# Side-chain preferences of a minibinder against a DUF4214 domain-containing protein

The target is a DUF4214 domain-containing protein from Oxalobacteraceae, and the sequence studied may represent a single domain of it.

Target sequence: MSSTTFEIEKLYIEFFNRPADAGGLQFYVNAVNNGATITQVAHAMENSAEYKANFTTQWSTGVDSSVDHAFMNMFDHHASMQELNVWGYKFMDALVNHTPTSDVIMQIADAATGADLQHLMQKVTNALPVQLVGVQSHEVHDVAIA

The site is largely helical. Target residues Gly88, Tyr89, Met92, Leu95 and Val96 form a mostly hydrophobic surface, accompanied by the polar Asp64, Asn85, Asp93 and Asn97 and by a loop containing Trp59. The starting binder is a helical protein of 83 residues.

Starting sequence: DEEIARPALGFMLERVAQSPDKSDAGVAAIVAKGERIMRFLLRYGRKNPSFLAELIGIEVPPGMPYEEFVKEFVRAAIARARQ

All structures and binding outcomes described here are computational predictions rather than measurements. Each mutant carries substitutions in the binder and is made from, and compared with, the reference, meaning the best design so far. Initially this is the starting design.

1. Glycine 34 is changed to alanine and arginine 36 to tyrosine. Gly34 lies in a loop and grazes target Tyr89, while Arg36, in helix 3, rests against target Asp93. The pair appears strongly detrimental to predicted binding. No reliable complex emerges, so contacts cannot explain the loss. The loop may need the small size or flexibility of glycine, but the effects of the two substitutions cannot be separated.

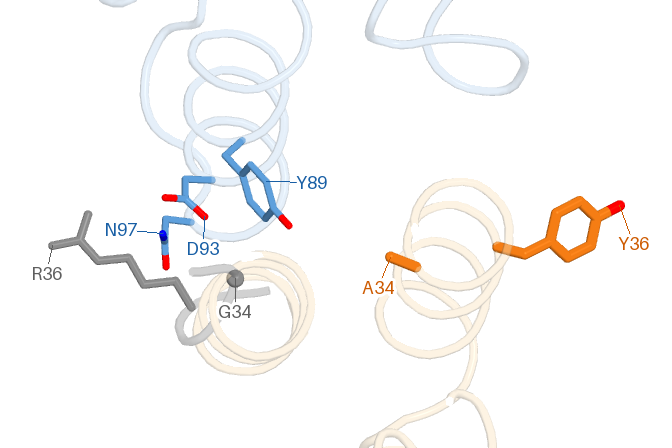
Glycine 34 to alanine and arginine 36 to tyrosine are laid onto the reference pose near target Tyr89, Asp93 and Asn97, with old side chains gray, new ones orange and target residues blue. Each close-up shows one of several predicted models, with close polar atoms joined by dashes; the text goes by what most predictions agree on, which may be fewer bonds.

2. Proline 7 and glycine 34 are both changed to valine. Pro7, in helix 1, lies against target Trp59 and Ser60, and Gly34 is just within reach of target Tyr89. Our model suggests that the combination greatly hinders recognition of the target. Val7 meets target Thr57, Gln58, Trp59 and Met92, and binder Arg36 gains a salt bridge to target Asp93. Val34 now presses on target Tyr89 while binder Ile37 loses that contact, suggesting that bulk in the loop disturbs neighbouring packing.

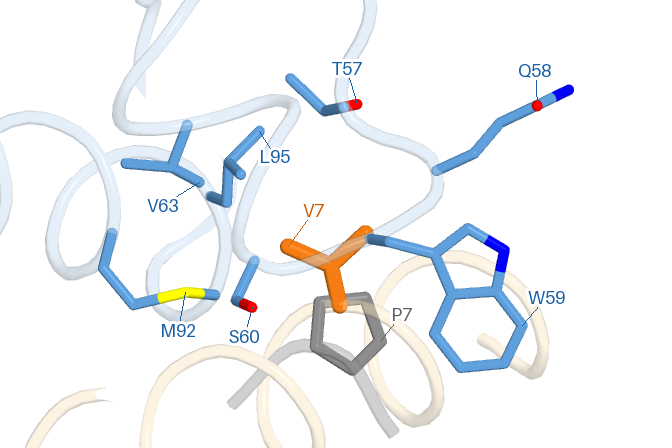
Proline 7 to valine is shown with target Thr57, Gln58, Trp59, Ser60 and Met92.

3. Phenylalanine 11, whose ring extends from helix 1 over target Gly88, Tyr89 and Met92, is changed to isoleucine. Following this substitution, predicted binding is sharply reduced, and the binder cannot be placed with confidence. Hydrophobicity alone seems insufficient here. Because glycine has no side chain, target Gly88 probably leaves a shallow hollow that a flat ring covers better than a shorter, branched group.

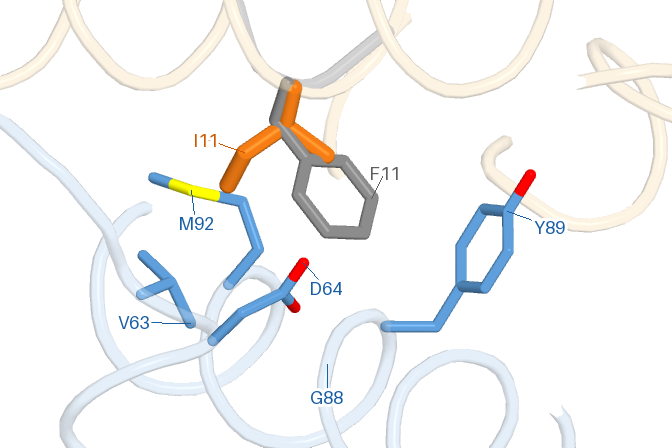
Phenylalanine 11 to isoleucine is laid onto the reference pose beside target Gly88, Tyr89 and Met92.

4. Proline 7, which contacts target Trp59 and Ser60, is changed to phenylalanine. According to the prediction, this mutant binds about as well as the reference, which is retained. Phe7 lies against target Gln58, Trp59 and Met92. The position seems to have room for a large hydrophobic group, although the ring may merely exchange one set of contacts for another of similar value.

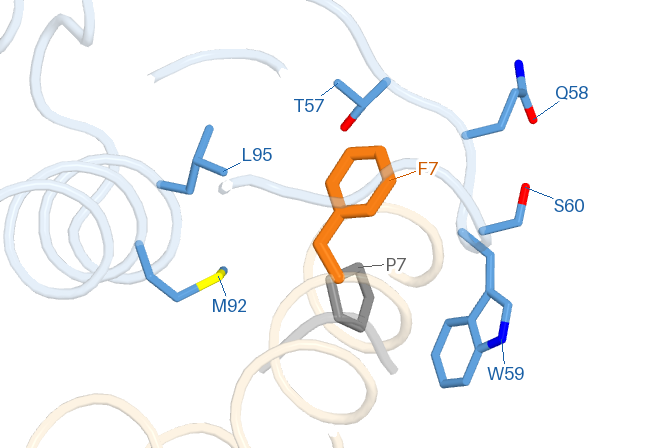
Proline 7 to phenylalanine is shown with target Gln58, Trp59, Ser60 and Met92.

5. Arginine 15 is changed to glutamine and arginine 36 to serine. From helix 1, Arg15 forms a salt bridge with target Asp64, hydrogen bonds to target Asn85 and the backbone of Leu84, and leans on target Tyr89. Arg36 contacts target Asp93. With these substitutions, the modelled complex seems far more loosely bound, and its arrangement is uncertain. Glutamine lacks the charge and reach of arginine, making position 15 the likelier cause, though Ser36 may contribute.

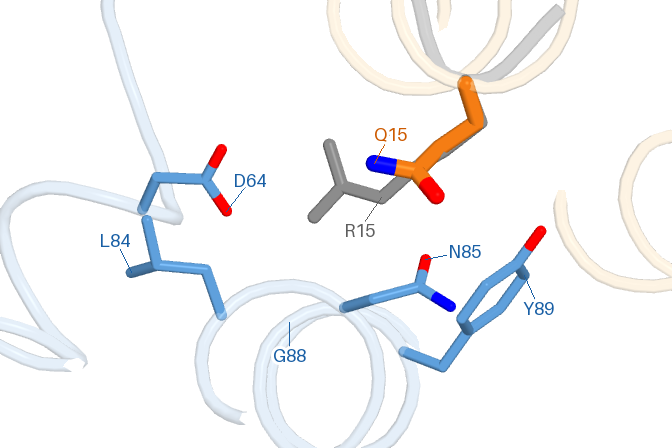
Arginine 15 to glutamine is laid onto the reference pose near target Asp64, Leu84, Asn85 and Tyr89.

6. Arginine 15 and phenylalanine 40 are both changed to glycine. The former makes the polar contacts around target Asp64, and the latter, in helix 3, covers target Val96. In summary, the prediction is a major setback. No dependable binding geometry is found. Glycine removes both side chains and also tends to destabilise helices, so lost contacts and a weakened fold are both plausible causes.

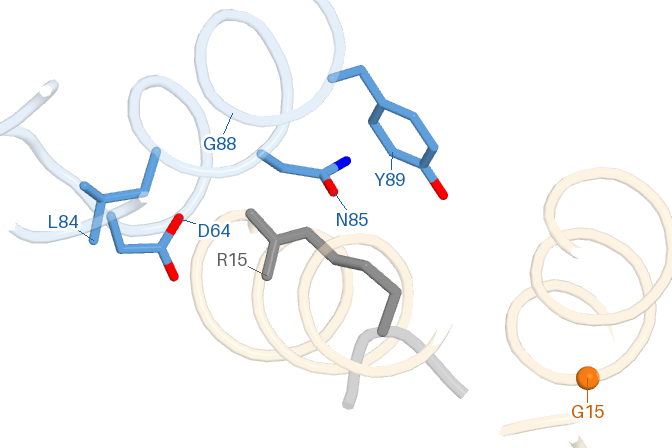
Arginine 15 to glycine is superimposed on the reference pose with target Asp64, Leu84 and Asn85.

7. Methionine 12, a helix 1 residue that only brushes target Tyr89, is changed to isoleucine. The substitution appears inconsequential for predicted binding and is not carried forward. Ile12 makes the same marginal contact, which suggests that the position is too peripheral for this hydrophobic exchange to matter.

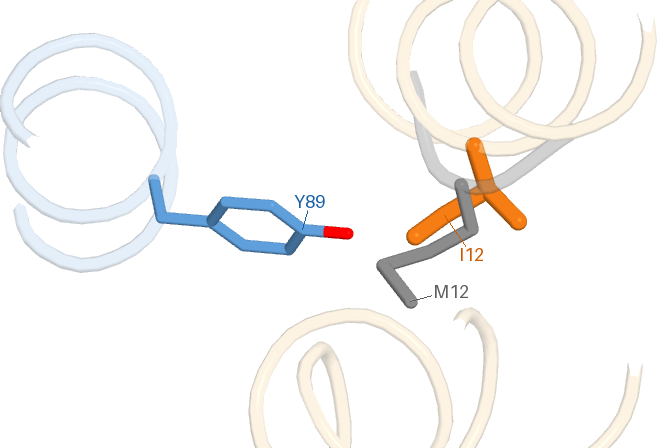
Methionine 12 to isoleucine is shown beside target Tyr89.

8. Isoleucine 30, in helix 2, is changed to tryptophan. The original residue hydrogen bonds through its backbone to target Tyr89. Our model suggests that the substitution hinders recognition of the target. Trp30 keeps the hydrogen bond and adds contact with target Asn85, but binder Arg36 no longer rests on target Asp93. The bulky indole may shift the binder enough to cost more than it adds.

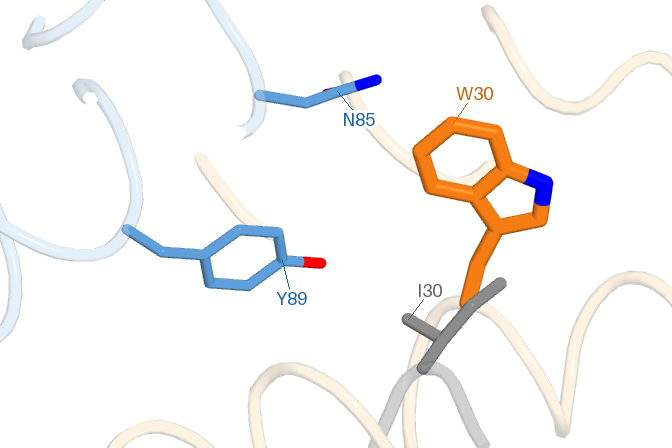
Isoleucine 30 to tryptophan is shown with target Asn85 and Tyr89.

9. Phenylalanine 11 is changed to tyrosine and lysine 33 to glutamine. Phe11 covers target Gly88, Tyr89 and Met92, and Lys33, in helix 2, lies along the same Tyr89. Following these substitutions, computed binding is greatly reduced. Tyr11 keeps the ring contacts, reaches target Val63 and hydrogen bonds to the backbone of target Tyr89, while binder Arg36 gains a salt bridge to target Asp93. Gln33, however, scarcely reaches Tyr89. The cost of burying a hydroxyl, the loss of lysine packing, or both may outweigh the added interactions.

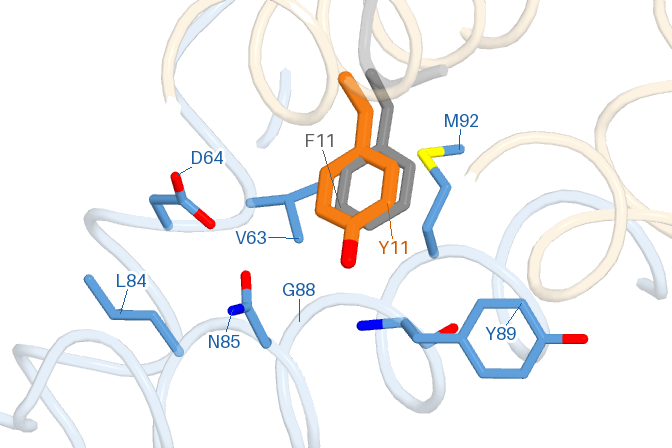
Phenylalanine 11 to tyrosine is shown with target Val63, Gly88, Tyr89 and Met92.

10. Isoleucine 4, which sits in helix 1 against target Leu95 and Val96, is changed to valine. According to the prediction, the mutant binds much as the reference does, and it is not adopted. Val4 retains both partners, so a slightly smaller branched side chain apparently suffices for this hydrophobic patch.

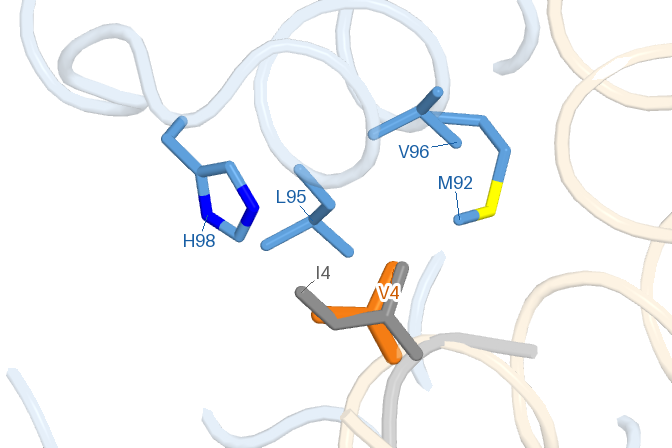
Isoleucine 4 to valine is shown with target Leu95 and Val96.

11. Isoleucine 37, in helix 3 and in contact with target Tyr89 and Met92, is changed to glutamate. With this substitution, the predicted complex seems much more loosely bound. No trustworthy arrangement is obtained. A carboxylate in this largely nonpolar setting would probably have to shed water without gaining a compensating partner, and might also be repelled by target Asp93.

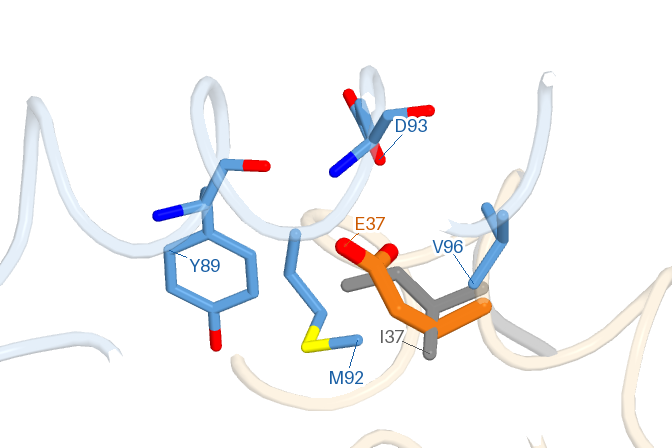
Isoleucine 37 to glutamate is laid onto the reference pose near target Tyr89, Met92 and Asp93.

12. Isoleucine 4 is changed to asparagine and arginine 36 to histidine. Ile4 contacts target Leu95 and Val96, and Arg36 contacts target Asp93. Overall, the predicted change is neutral, and the reference stands. Asn4 rests on target Leu95 and hydrogen bonds to its backbone, His36 only skims target Asp93, Val96 and Asn97, and binder Asp1 gains a hydrogen bond to target His98. The new polar interactions may offset the diminished packing.

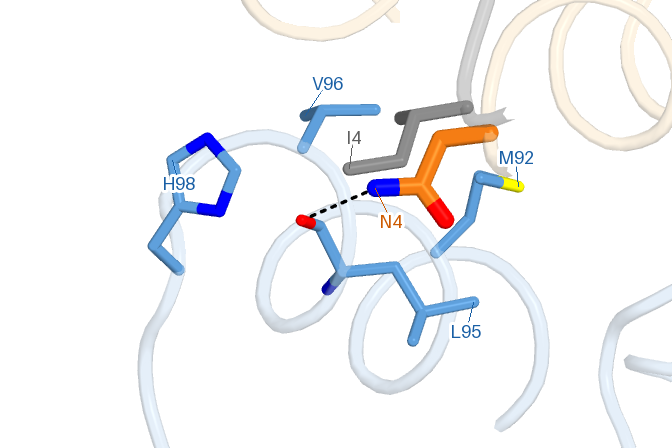
Isoleucine 4 to asparagine is shown with target Leu95, Val96 and His98.

13. Isoleucine 4, next to target Leu95 and Val96, is changed to valine, and arginine 15, the partner of target Asp64, Leu84, Asn85 and Tyr89, to tryptophan. The pair appears highly detrimental to modelled binding, and the binder finds no well-defined placement. Since Val4 alone is tolerated in mutant 10, Trp15 is the probable cause. An indole offers bulk but cannot reproduce the charge and hydrogen bonding of a guanidinium group.

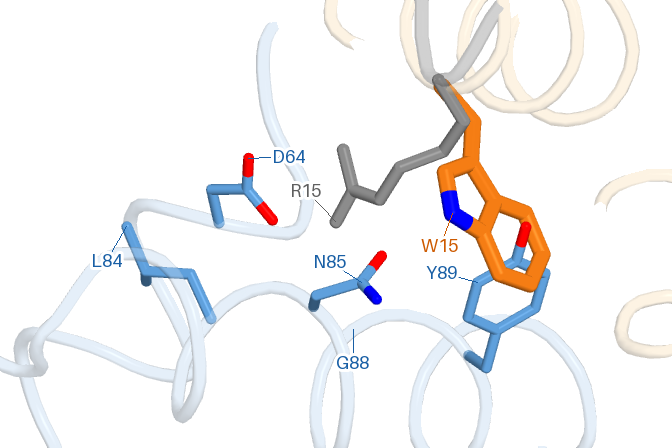
Arginine 15 to tryptophan is laid onto the reference pose beside target Asp64, Leu84, Asn85 and Tyr89.

14. Proline 7 and alanine 8, neighbours in helix 1, are both changed to leucine. Pro7 contacts target Trp59 and Ser60, whereas Ala8 lightly touches target Met92 and Val96. Our model suggests that these substitutions severely hinder recognition. Leu7 meets target Gly62, and Leu8 presses on target Met92 and Val96. Binder Arg36 gains a salt bridge to target Asp93, but binder Ile4 and Arg15 lose their packing against target Val96 and Tyr89, respectively. Given that position 7 accepts phenylalanine, Leu8 may be acting as a wedge that displaces the helix.

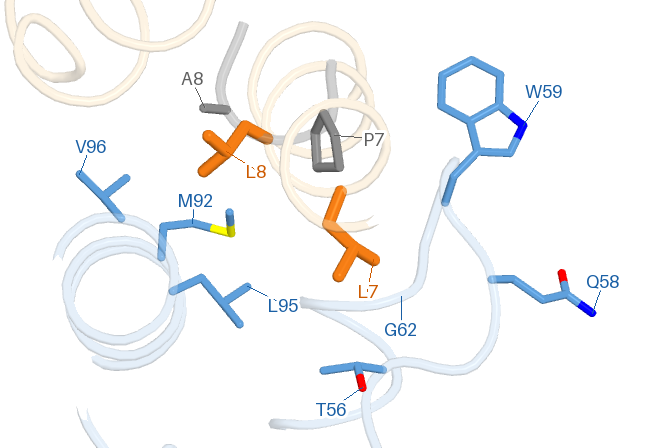
Proline 7 to leucine and alanine 8 to leucine are shown with target Trp59, Gly62, Met92 and Val96.

15. Isoleucine 30, whose backbone hydrogen bonds to target Tyr89, is changed to leucine. Following this substitution, expected binding is essentially unaltered, and the reference is kept. The hydrogen bond persists, and binder Gln18 gains a contact with target Met81 without evident benefit. A backbone interaction is presumably insensitive to an exchange between side chains of equal size.

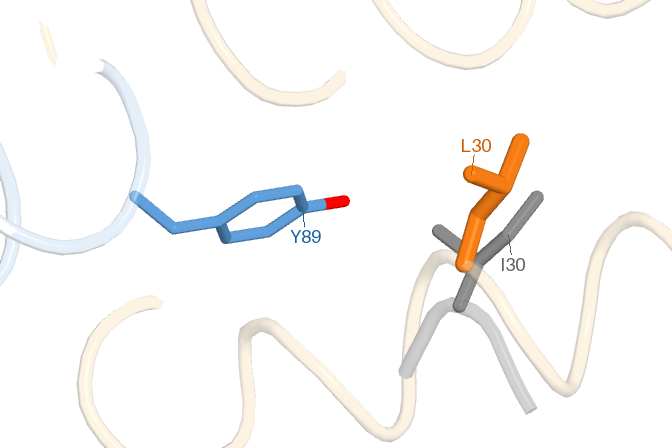
Isoleucine 30 to leucine is shown beside target Tyr89.

16. Isoleucine 4 is changed to valine and arginine 15 to alanine. Ile4 lies on target Leu95 and Val96, while Arg15 engages target Asp64, Leu84, Asn85 and Tyr89. According to the prediction, this mutant binds far worse than the reference, and no convincing complex forms. Alanine favours helices and Val4 is tolerated alone, so the loss most plausibly reflects the missing interactions of the arginine side chain.

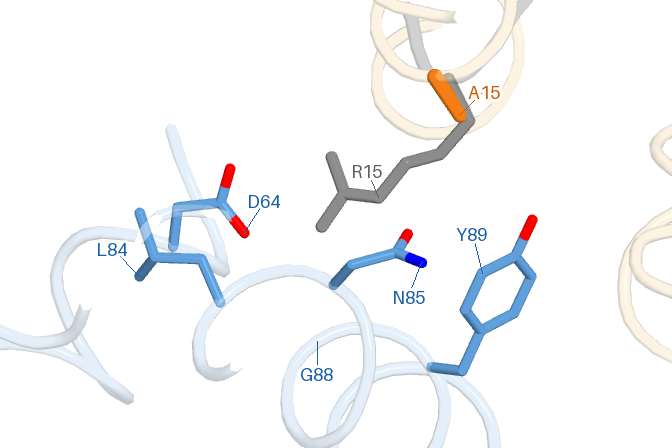
Arginine 15 to alanine is superimposed on the reference pose with target Asp64, Leu84, Asn85 and Tyr89.

17. Arginine 36, which rests against target Asp93, is changed to glutamine. With this substitution, the modelled complex seems more tightly bound, and the mutant becomes the reference. Gln36 preserves the contact with Asp93 and adds a hydrogen bond to target Asn97. Its neutral amide probably has a suitable length and geometry to engage both, whereas histidine in mutant 12 only grazes them.

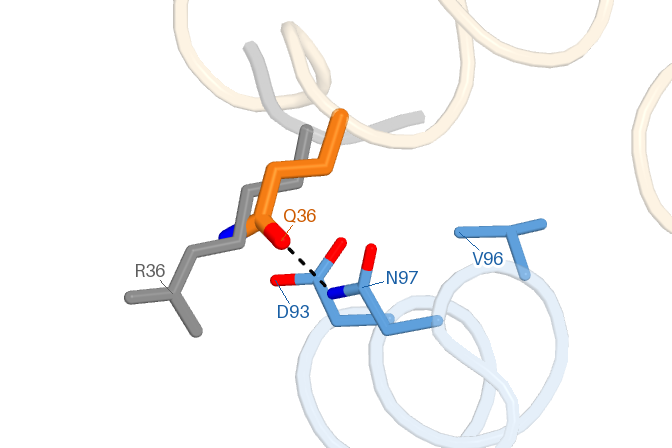
Arginine 36 to glutamine is shown with target Asp93, Val96 and Asn97.

18. With Gln36 in place, proline 7 is changed to leucine and isoleucine 30 to valine. In this reference, Pro7 makes only glancing contact with target Thr57, Trp59 and Met92, and the Ile30 backbone hydrogen bonds to target Tyr89. In summary, the prediction is an improvement, and both substitutions are kept. Leu7 settles against target Thr57, Gln58 and Met92, while Val30 maintains the hydrogen bond. Fuller packing by leucine, here beside the small binder Ala8, is a plausible explanation, but neither substitution is tested alone.

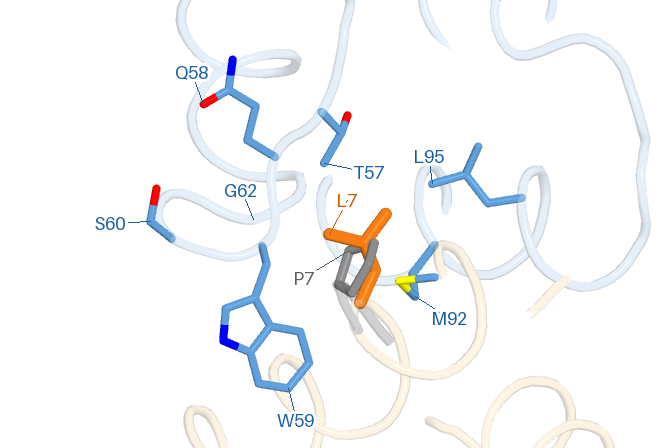
Proline 7 to leucine is shown with target Thr57, Gln58, Trp59 and Met92.

The best design overall is mutant 18, which combines proline 7 to leucine, isoleucine 30 to valine and arginine 36 to glutamine. It is predicted to bind far better than the starting design, and its interface is modelled with confidence.

Final sequence: DEEIARLALGFMLERVAQSPDKSDAGVAAVVAKGEQIMRFLLRYGRKNPSFLAELIGIEVPPGMPYEEFVKEFVRAAIARARQ

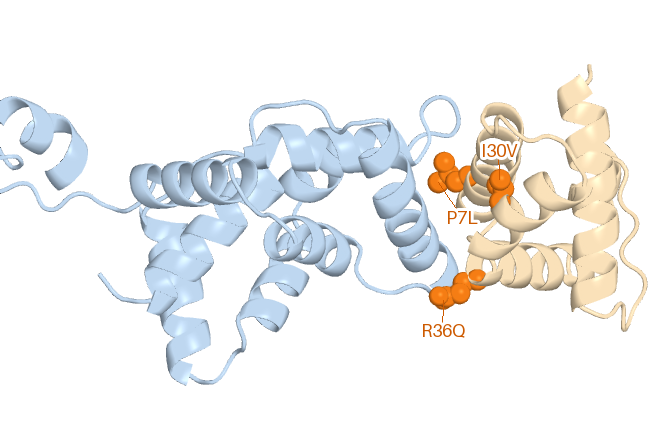
The whole final complex is shown with the target pale blue, the binder pale orange and the side chains that differ from the start as orange spheres.

The predictions favour a hydrophobic core in which binder Phe11 and Ile37 meet target Tyr89 and Met92, alongside an arginine at position 15 that reaches target Asp64, Leu84 and Asn85. Binder Lys33 and Phe40 add packing against target Tyr89 and Val96, respectively, although their individual contributions are not isolated. Around this core, the preferred binder residues are glutamine at 36, for its hydrogen bond to target Asn97, and leucine at 7 together with valine at 30. Positions 4 and 12 tolerate conservative hydrophobic exchanges.

The predictions disfavour isoleucine at binder position 11, a negative charge at 37 and a residue as bulky as tryptophan at 30. On the evidence of paired substitutions, they also disfavour replacing Arg15, enlarging Ala8 or Gly34, and combining Tyr11 with Gln33. Added contacts, even salt bridges, do not by themselves improve predicted binding, and they appear most useful when the existing packing around target Tyr89 is preserved.